Q: The target is an archaeal RelE/ParE family toxin from a type II toxin-antitoxin system, and the binder is a 123-residue nanobody.

Target sequence: MTRYRVLLSQTAVSQLSLLDSKQKKRIKDALMSLDDDPFRRRSGSDIKKLVTPDEPSLYRLRSGDYRAIYFVVNHEVKVTEIIHRSKGYKWLE

Starting design: EVQLLESGGGEVQPGGSLRLSCAASGFTISSYVMSWYRQAPGKQREWVSVIHLDGSTGYAESVKGRFTISRDNAKNTLYLQMSSLRAEDTAVYYCVRVSGGWIDIFSDDWAYWGQGTLVTVKP

Predicted complex (target, then binder):
Amino acid sequence: MTRYRVLLSQTAVSQLSLLDSKQKKRIKDALMSLDDDPFRRRSGSDIKKLVTPDEPSLYRLRSGDYRAIYFVVNHEVKVTEIIHRSKGYKWLE
Amino acid sequence: EVQLLESGGGEVQPGGSLRLSCAASGFTISSYVMSWYRQAPGKQREWVSVIHLDGSTGYAESVKGRFTISRDNAKNTLYLQMSSLRAEDTAVYYCVRVSGGWIDIFSDDWAYWGQGTLVTVKP
Repeated sequence: MTRYRVLLSQTAVSQLSLLDSKQKKRIKDALMSLDDDPFRRRSGSDIKKLVTPDEPSLYRLRSGDYRAIYFVVNHEVKVTEIIHRSKGYKWLE
Repeated sequence: EVQLLESGGGEVQPGGSLRLSCAASGFTISSYVMSWYRQAPGKQREWVSVIHLDGSTGYAESVKGRFTISRDNAKNTLYLQMSSLRAEDTAVYYCVRVSGGWIDIFSDDWAYWGQGTLVTVKP
């Protein structure tokens, strides 16, 4: 059984703190679920691999109106940002 | 040694104003995300406001337009200007430094907390 550690950047922690309690719980639960398989799409959780020129590959987790950006190295899911869909519309779909 | 010392709490009438201060030592305040939280008696701690490294700010919906977070980097001090205070603002207010580096989502050790300062809004 492979388990990933889900880690938040200082930026992601502060962005999560800005959400109302309902949205905070929703996206926190979705992020916690990445500890099992951060690459596989799940019901209610849309994971997309982003096309970027740099390594490592970036992924986007969709939760309601918010998108969490992360990458995966050494069994760690490193969440860099949590942004409203309106701010990341073009490159986050 | 990291220390956060809150001050400026006290009793105030509804509609009144207070300015909370948080003197930081052992680190440079502008190098960290800084936040205010509060805890009313018998309630869970609740986020109030945040100031990011670049100076951008955020507020809980319940305090938007009434509270202003700021910092003075020369004095290494965080502030919360509170106005139009209401009874529901009664709480212990905590100055919070968000931990640097990567924070495990399952960990409760994501921040360094001050001891708090009591704000009481009288009926």

How does the starting design sit on the toxin?

A: All structures and binding effects here are computed predictions, with no experiment behind them. Numbering runs sequentially along each chain, without an antibody scheme.

The binder's CDR3 loop lies along a target strand, with Ile103 and Ile105 making backbone-to-backbone hydrogen bonds to the target's Leu8 and Val6. Around them, binder Trp102 covers a patch of strand residues, Asp104 forms a salt bridge with target Arg5, and Phe106 rests on target Met32. On the adjoining target helix, Gln10 meets binder Val33 and Val98, Val13 meets binder Trp110, and Leu18 meets the binder's framework Trp47. This design begins as the current lead.

Q: Is predicted binding diminished in the W102Y candidate?

A: Yes, diminished. Binder Trp102 spreads across the target's Leu7, Leu8, Ser9, Phe71 and Lys78. With tyrosine, the binder cannot be placed reliably, so there are no new contacts to compare. Probably the smaller ring covers too little of this largely nonpolar patch.

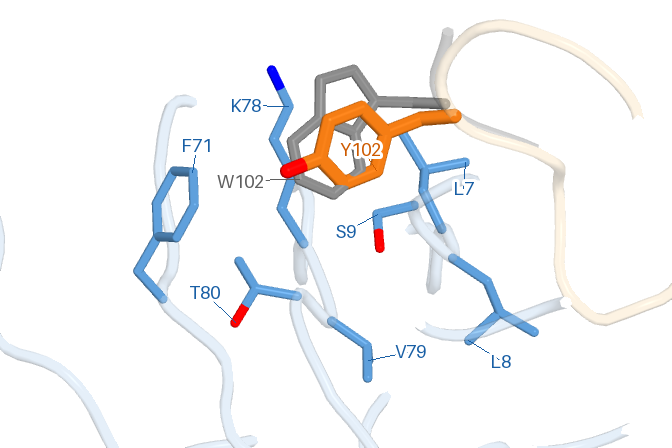
W102Y beside target Leu7, Leu8, Ser9, Phe71 and Lys78, with the old side chain gray, the new one orange and target residues blue. In every panel, a dashed line is a polar contact in that particular model; a bond that most other predictions lack is treated as absent in the text.

Q: Is F106A predicted to be an improvement on the current lead?

A: No, roughly equal. Trimming this CDR3 ring to a methyl group removes its contact with target Met32, and alanine finds no lasting replacement. That contact apparently contributes little, and the lead stays as it is.

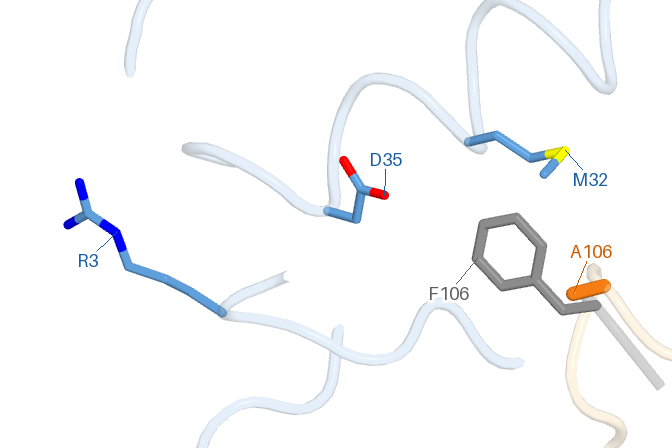
F106A with target Arg3, Met32 and Asp35.

Q: How does Y32L stack up against the current lead on modelled binding?

A: Roughly level, so it is not kept. Tyr32, in the binder's CDR1, only grazes target Gln10, and leucine does the same. With so little surface engaged, the swap from aromatic to aliphatic seems to matter little.

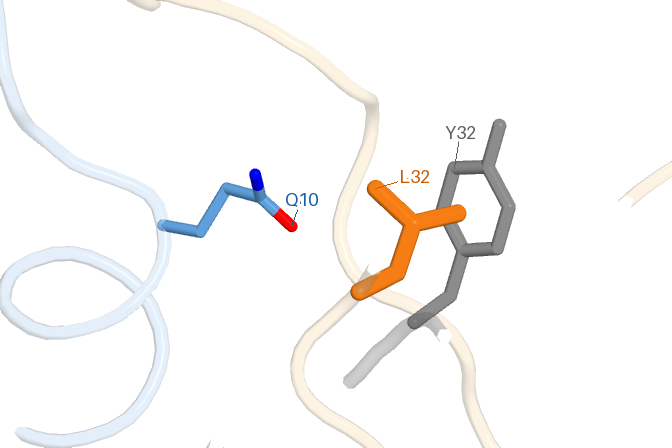
Y32L next to target Gln10.

Q: Is computed binding better after W102L, or not?

A: It is worse. The binder gives up tryptophan's broad contact with the target strands and has no dependable placement. Leucine is hydrophobic too, so this result and the tyrosine one suggest that the patch needs the breadth and shape of the double ring.

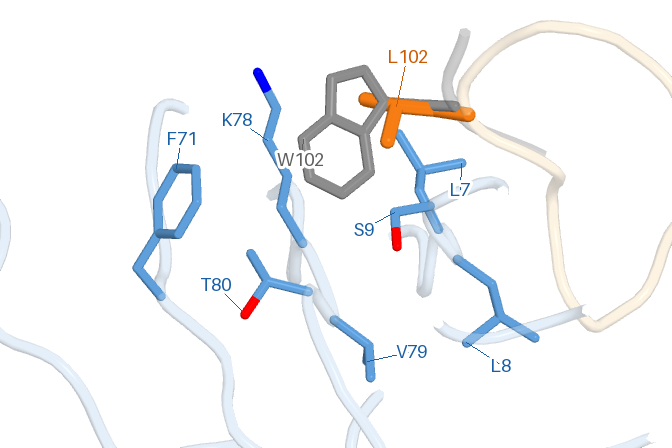
W102L among target Leu7, Leu8, Ser9, Phe71 and Lys78.

Q: Does H52F weaken the predicted interaction?

A: No, it is expected to tighten. His52, in the binder's CDR2, has no consistent target partner, whereas phenylalanine lies against Ser14 on the target helix. Contacts also appear elsewhere: binder Phe106 reaches target Asp35, and binder Trp110 reaches target Leu8 and Leu16. The larger, less polar ring may help the whole binder sit more closely. This candidate becomes the current lead.

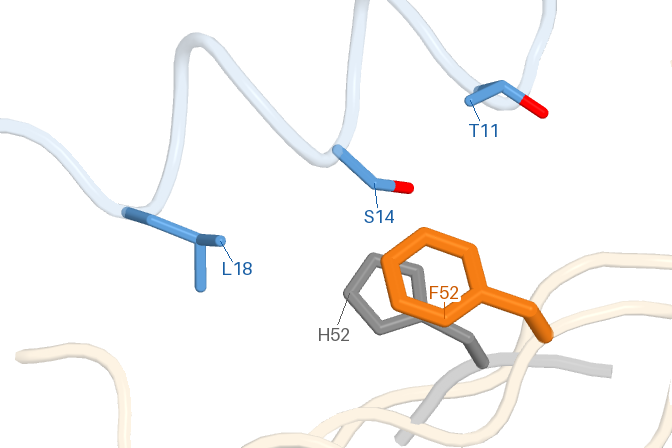
H52F with target Thr11, Ser14 and Leu18.

Q: Is adding F106R predicted to improve on that lead?

A: No, the two are about equal. Binder Phe106 touches target Met32 and Asp35; arginine keeps the first contact and makes a salt bridge with the aspartate. Pairing charges means stripping water from both, which may cancel the benefit. Phenylalanine stays.

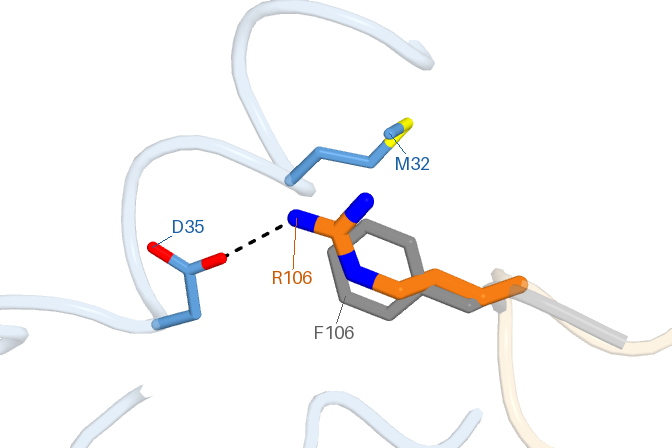
F106R beside target Met32 and Asp35.

Q: Where does I103F stand against the current lead on predicted binding?

A: Behind it. Binder Ile103 touches target Gln10 and Val13 while its backbone bonds to Leu8. Phenylalanine retains all this and adds target Ser9, but binder Val98 loses target Val13, Asp104 loses its packing with target Leu7, and Ile105 loses target Leu8. The bulky ring seems to fit at its neighbours' expense.

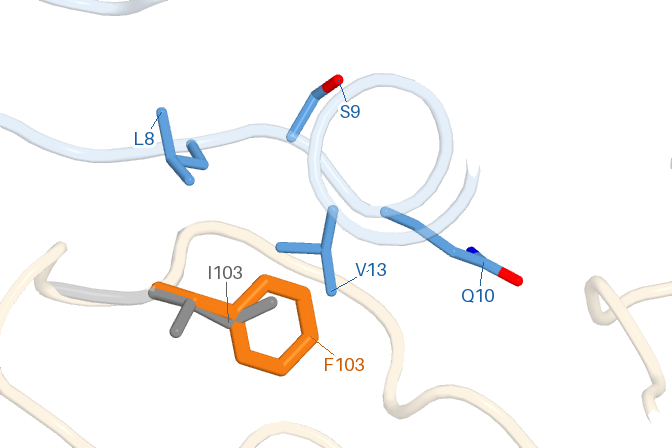
I103F with target Leu8, Ser9, Gln10 and Val13.

Q: Is predicted binding better after A111F, or not?

A: Far better. Ala111, near the end of the binder's CDR3, makes no lasting contact with the target, while phenylalanine reaches target Val13. Binder Val98, Ile103 and Trp110 already gather around that valine, so the ring plausibly completes a hydrophobic cluster and shields it from water. A111F joins H52F in the current lead.

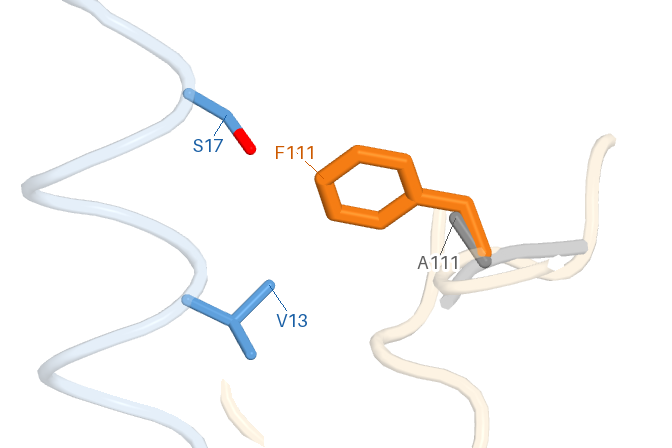
A111F beside target Val13 and Ser17.

Q: Does I103N weaken the modelled interaction?

A: No, it is essentially unaffected. Like isoleucine, asparagine touches target Val13 and pairs its backbone with target Leu8. It adds another hydrogen bond to the Leu8 backbone, and binder Gly101 gains a backbone bond with target Gln10. These may just repay the cost of putting a polar group here. The lead keeps isoleucine.

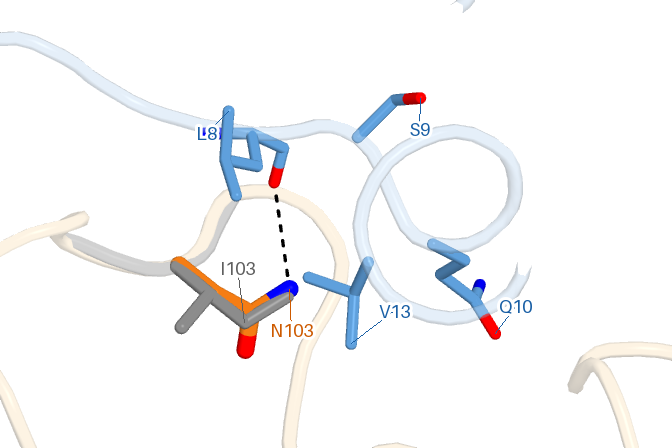
I103N with target Leu8, Ser9, Gln10 and Val13.

Q: Is computed binding diminished in the I103Q candidate?

A: Yes, it is. Glutamine preserves the backbone bond to target Leu8 and the contact with Val13, but lacks asparagine's extra hydrogen bond, and binder Ile105 loses touch with target Leu8. One more methylene may put the amide out of position and nudge the loop.

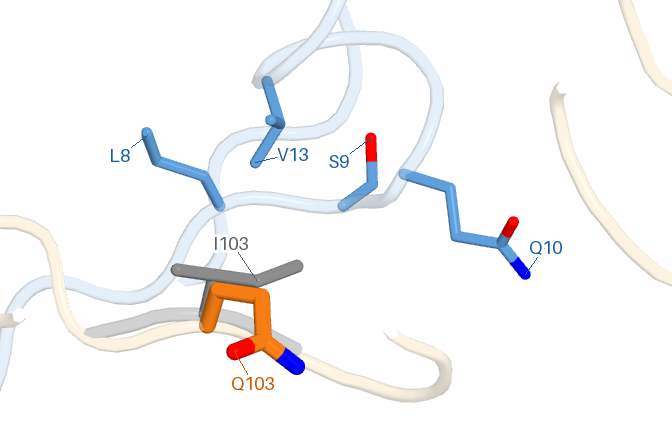
I103Q near target Leu8, Ser9, Gln10 and Val13.

Q: Is I103R expected to be an improvement on the current lead?

A: No, a large step backward. The backbone bond to target Leu8 survives, but the Val13 contact goes. Binder Trp102 gains target Val79, while binder Ile105, Phe106 and Trp110 lose target Leu8, Asp35 and Lys28, respectively. A long, charged side chain probably suits neither the space nor the nonpolar surroundings.

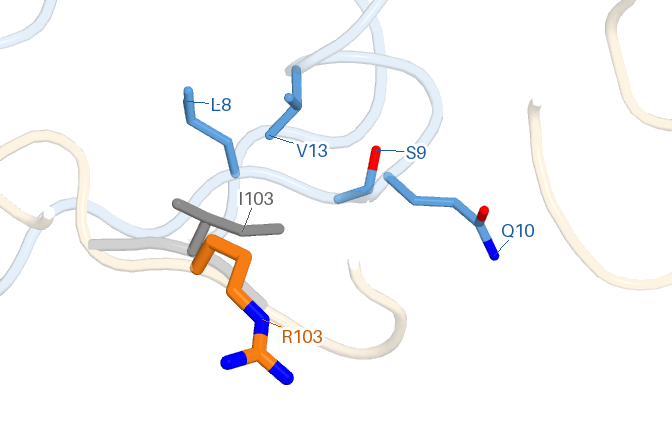
I103R alongside target Leu8, Ser9, Gln10 and Val13.

Q: How does D104R compare with the current lead on predicted binding?

A: It falls behind. Binder Asp104 pairs with the positive charge of target Arg5 and touches target Leu7. Arginine contacts both residues, but places positive charge beside positive charge, and binder Phe106 loses target Asp35. Trading attraction for repulsion is the likely cost.

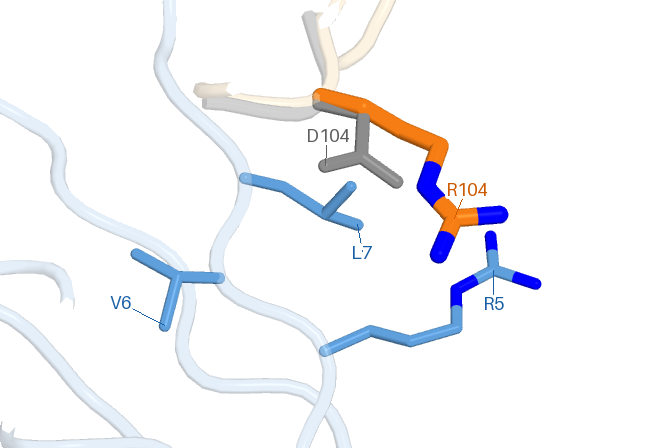
D104R with target Arg5, Val6 and Leu7.

Q: Is modelled binding better after V98Y, or not?

A: It is far worse. Val98, in the binder's CDR3, nestles against target Gln10 and Val13. Tyrosine keeps Val13 but exchanges Gln10 for Ser14, and binder Ser31 loses its backbone hydrogen bond to target Gln10. The ring may be too large for this spot, disturbing how the binder holds the helix.

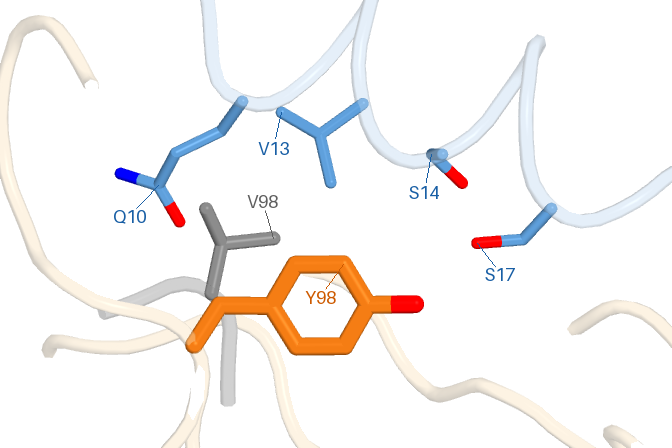
V98Y among target Gln10, Val13, Ser14 and Ser17.

Q: Does I105M weaken the interaction with the target?

A: Yes, it is predicted to. Binder Ile105 sits between the target's strand residues Val6 and Leu8 and its helix residues Lys28, Leu31 and Met32. Methionine keeps the backbone bond and most of that packing but misses Leu8, and binder Phe106 loses target Asp35. Branched isoleucine seems to fill this pocket better than a flexible, unbranched chain.

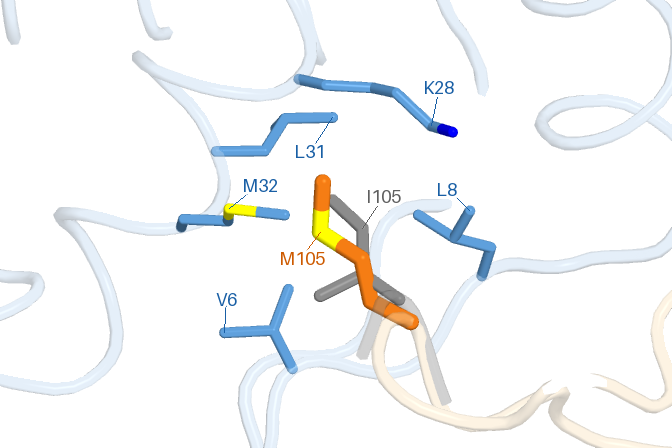
I105M with target Val6, Leu8, Lys28, Leu31 and Met32.

Q: Is predicted binding diminished in the G58R candidate?

A: No, it is enhanced. Gly58, in the binder's CDR2, has no regular target contact, and arginine ends up near target Lys87, another positive charge. That would ordinarily be unfavorable, so the contacts do not explain the gain. G58R is carried into the current lead alongside H52F and A111F.

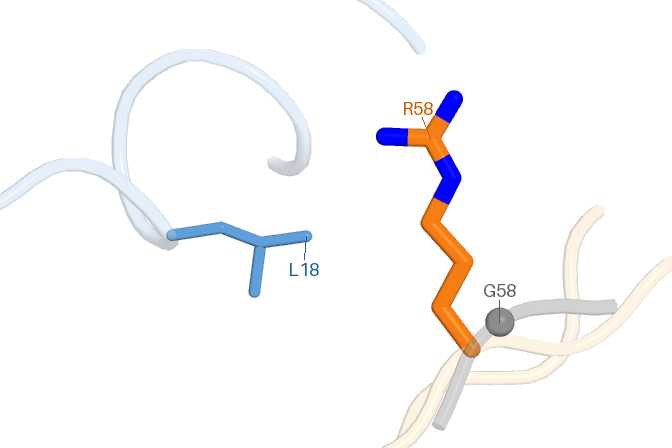
G58R with target Leu18.

Q: Is S99K predicted to improve on the current lead?

A: No, it comes out about the same and is left aside. Although binder position 99 lies in CDR3, neither serine nor lysine engages the target consistently, which probably explains why the added length and charge make little difference.

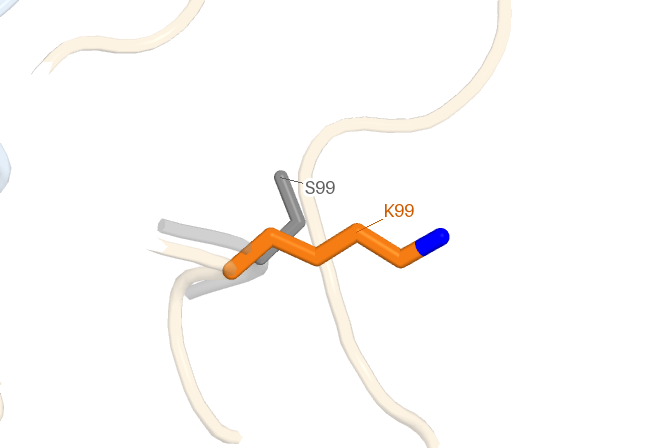
S99K on the binder, with no target residue close enough to draw.

Q: How does I105K stack up against the current lead on computed binding?

A: Far behind it. Isoleucine's pocket contacts and its backbone bond to target Val6 disappear, leaving lysine just brushing target Lys28. Binder Asp104 also loses target Leu7, and Phe106 loses target Asp35. Burying a charge among nonpolar residues is costly, which likely keeps lysine out and pulls the backbone away with it.

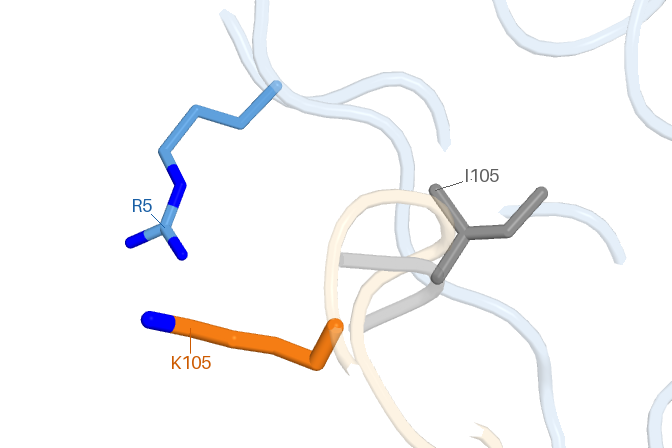
I105K near target Arg5, with the old binder laid onto the new pose.

Q: Does F52Y weaken the predicted interaction?

A: No, it is essentially unchanged. Both rings lie against target Thr11 and Ser14, and tyrosine adds a hydrogen bond to Ser14. That bond may simply replace one with water, leaving the ring's packing as what counts. The lead keeps Phe52.

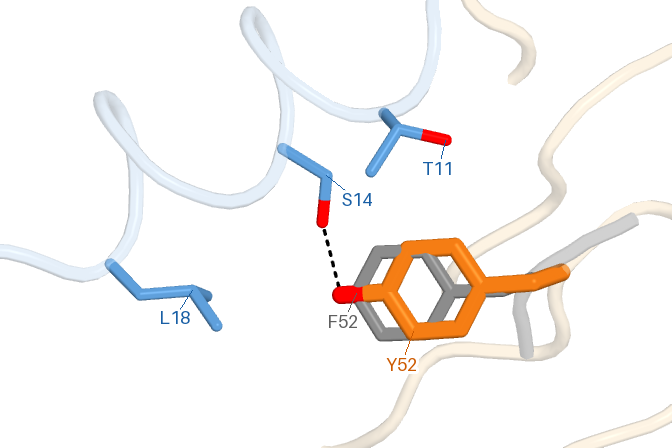
F52Y beside target Thr11, Ser14 and Leu18.

Q: Which design ranks best overall?

A: The one carrying H52F, A111F and G58R. Its predicted binding is far better than the starting design's, and its interface is modelled with confidence.

Its sequence: EVQLLESGGGEVQPGGSLRLSCAASGFTISSYVMSWYRQAPGKQREWVSVIFLDGSTRYAESVKGRFTISRDNAKNTLYLQMSSLRAEDTAVYYCVRVSGGWIDIFSDDWFYWGQGTLVTVKP

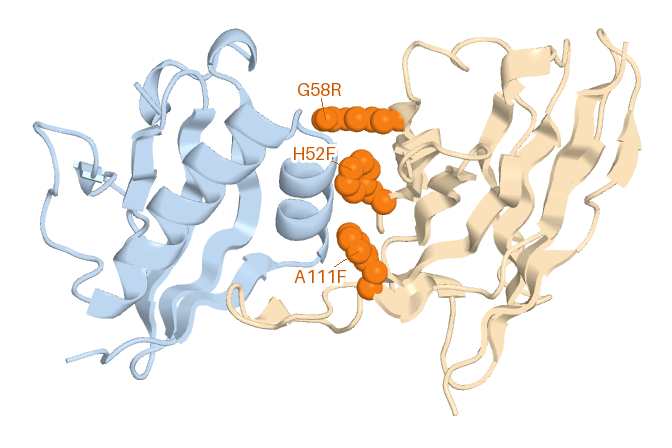
The whole final complex, with the target pale blue, the binder pale orange and the side chains changed by H52F, G58R and A111F as orange spheres.

Q: What does this target want from a binder?

A: The predictions favor a CDR3 that pairs its backbone with target Val6 and Leu8 and carries closely fitting side chains. On the binder, that means broad tryptophan at 102, compact isoleucine or asparagine at 103, negative aspartate at 104 facing target Arg5, and branched, hydrophobic isoleucine at 105.

Along the target helix, they favor the binder's small Val98 and aromatic Phe111 around target Val13, and phenylalanine or tyrosine at binder position 52 against target Thr11 and Ser14, while CDR1 holds target Gln10 through backbone hydrogen bonds. Binder Arg58 is also favored, for no evident structural reason. Binder positions 32, 99 and 106 tolerate the replacements considered.

They disfavor smaller side chains at binder position 102, long or bulky ones at 103, a large ring at 98, methionine at 105, and positive charge anywhere from 103 to 105. An extra hydrogen bond or salt bridge does not by itself promise better predicted binding; fitting a ring against unused target surface, without displacing existing contacts, fares better here.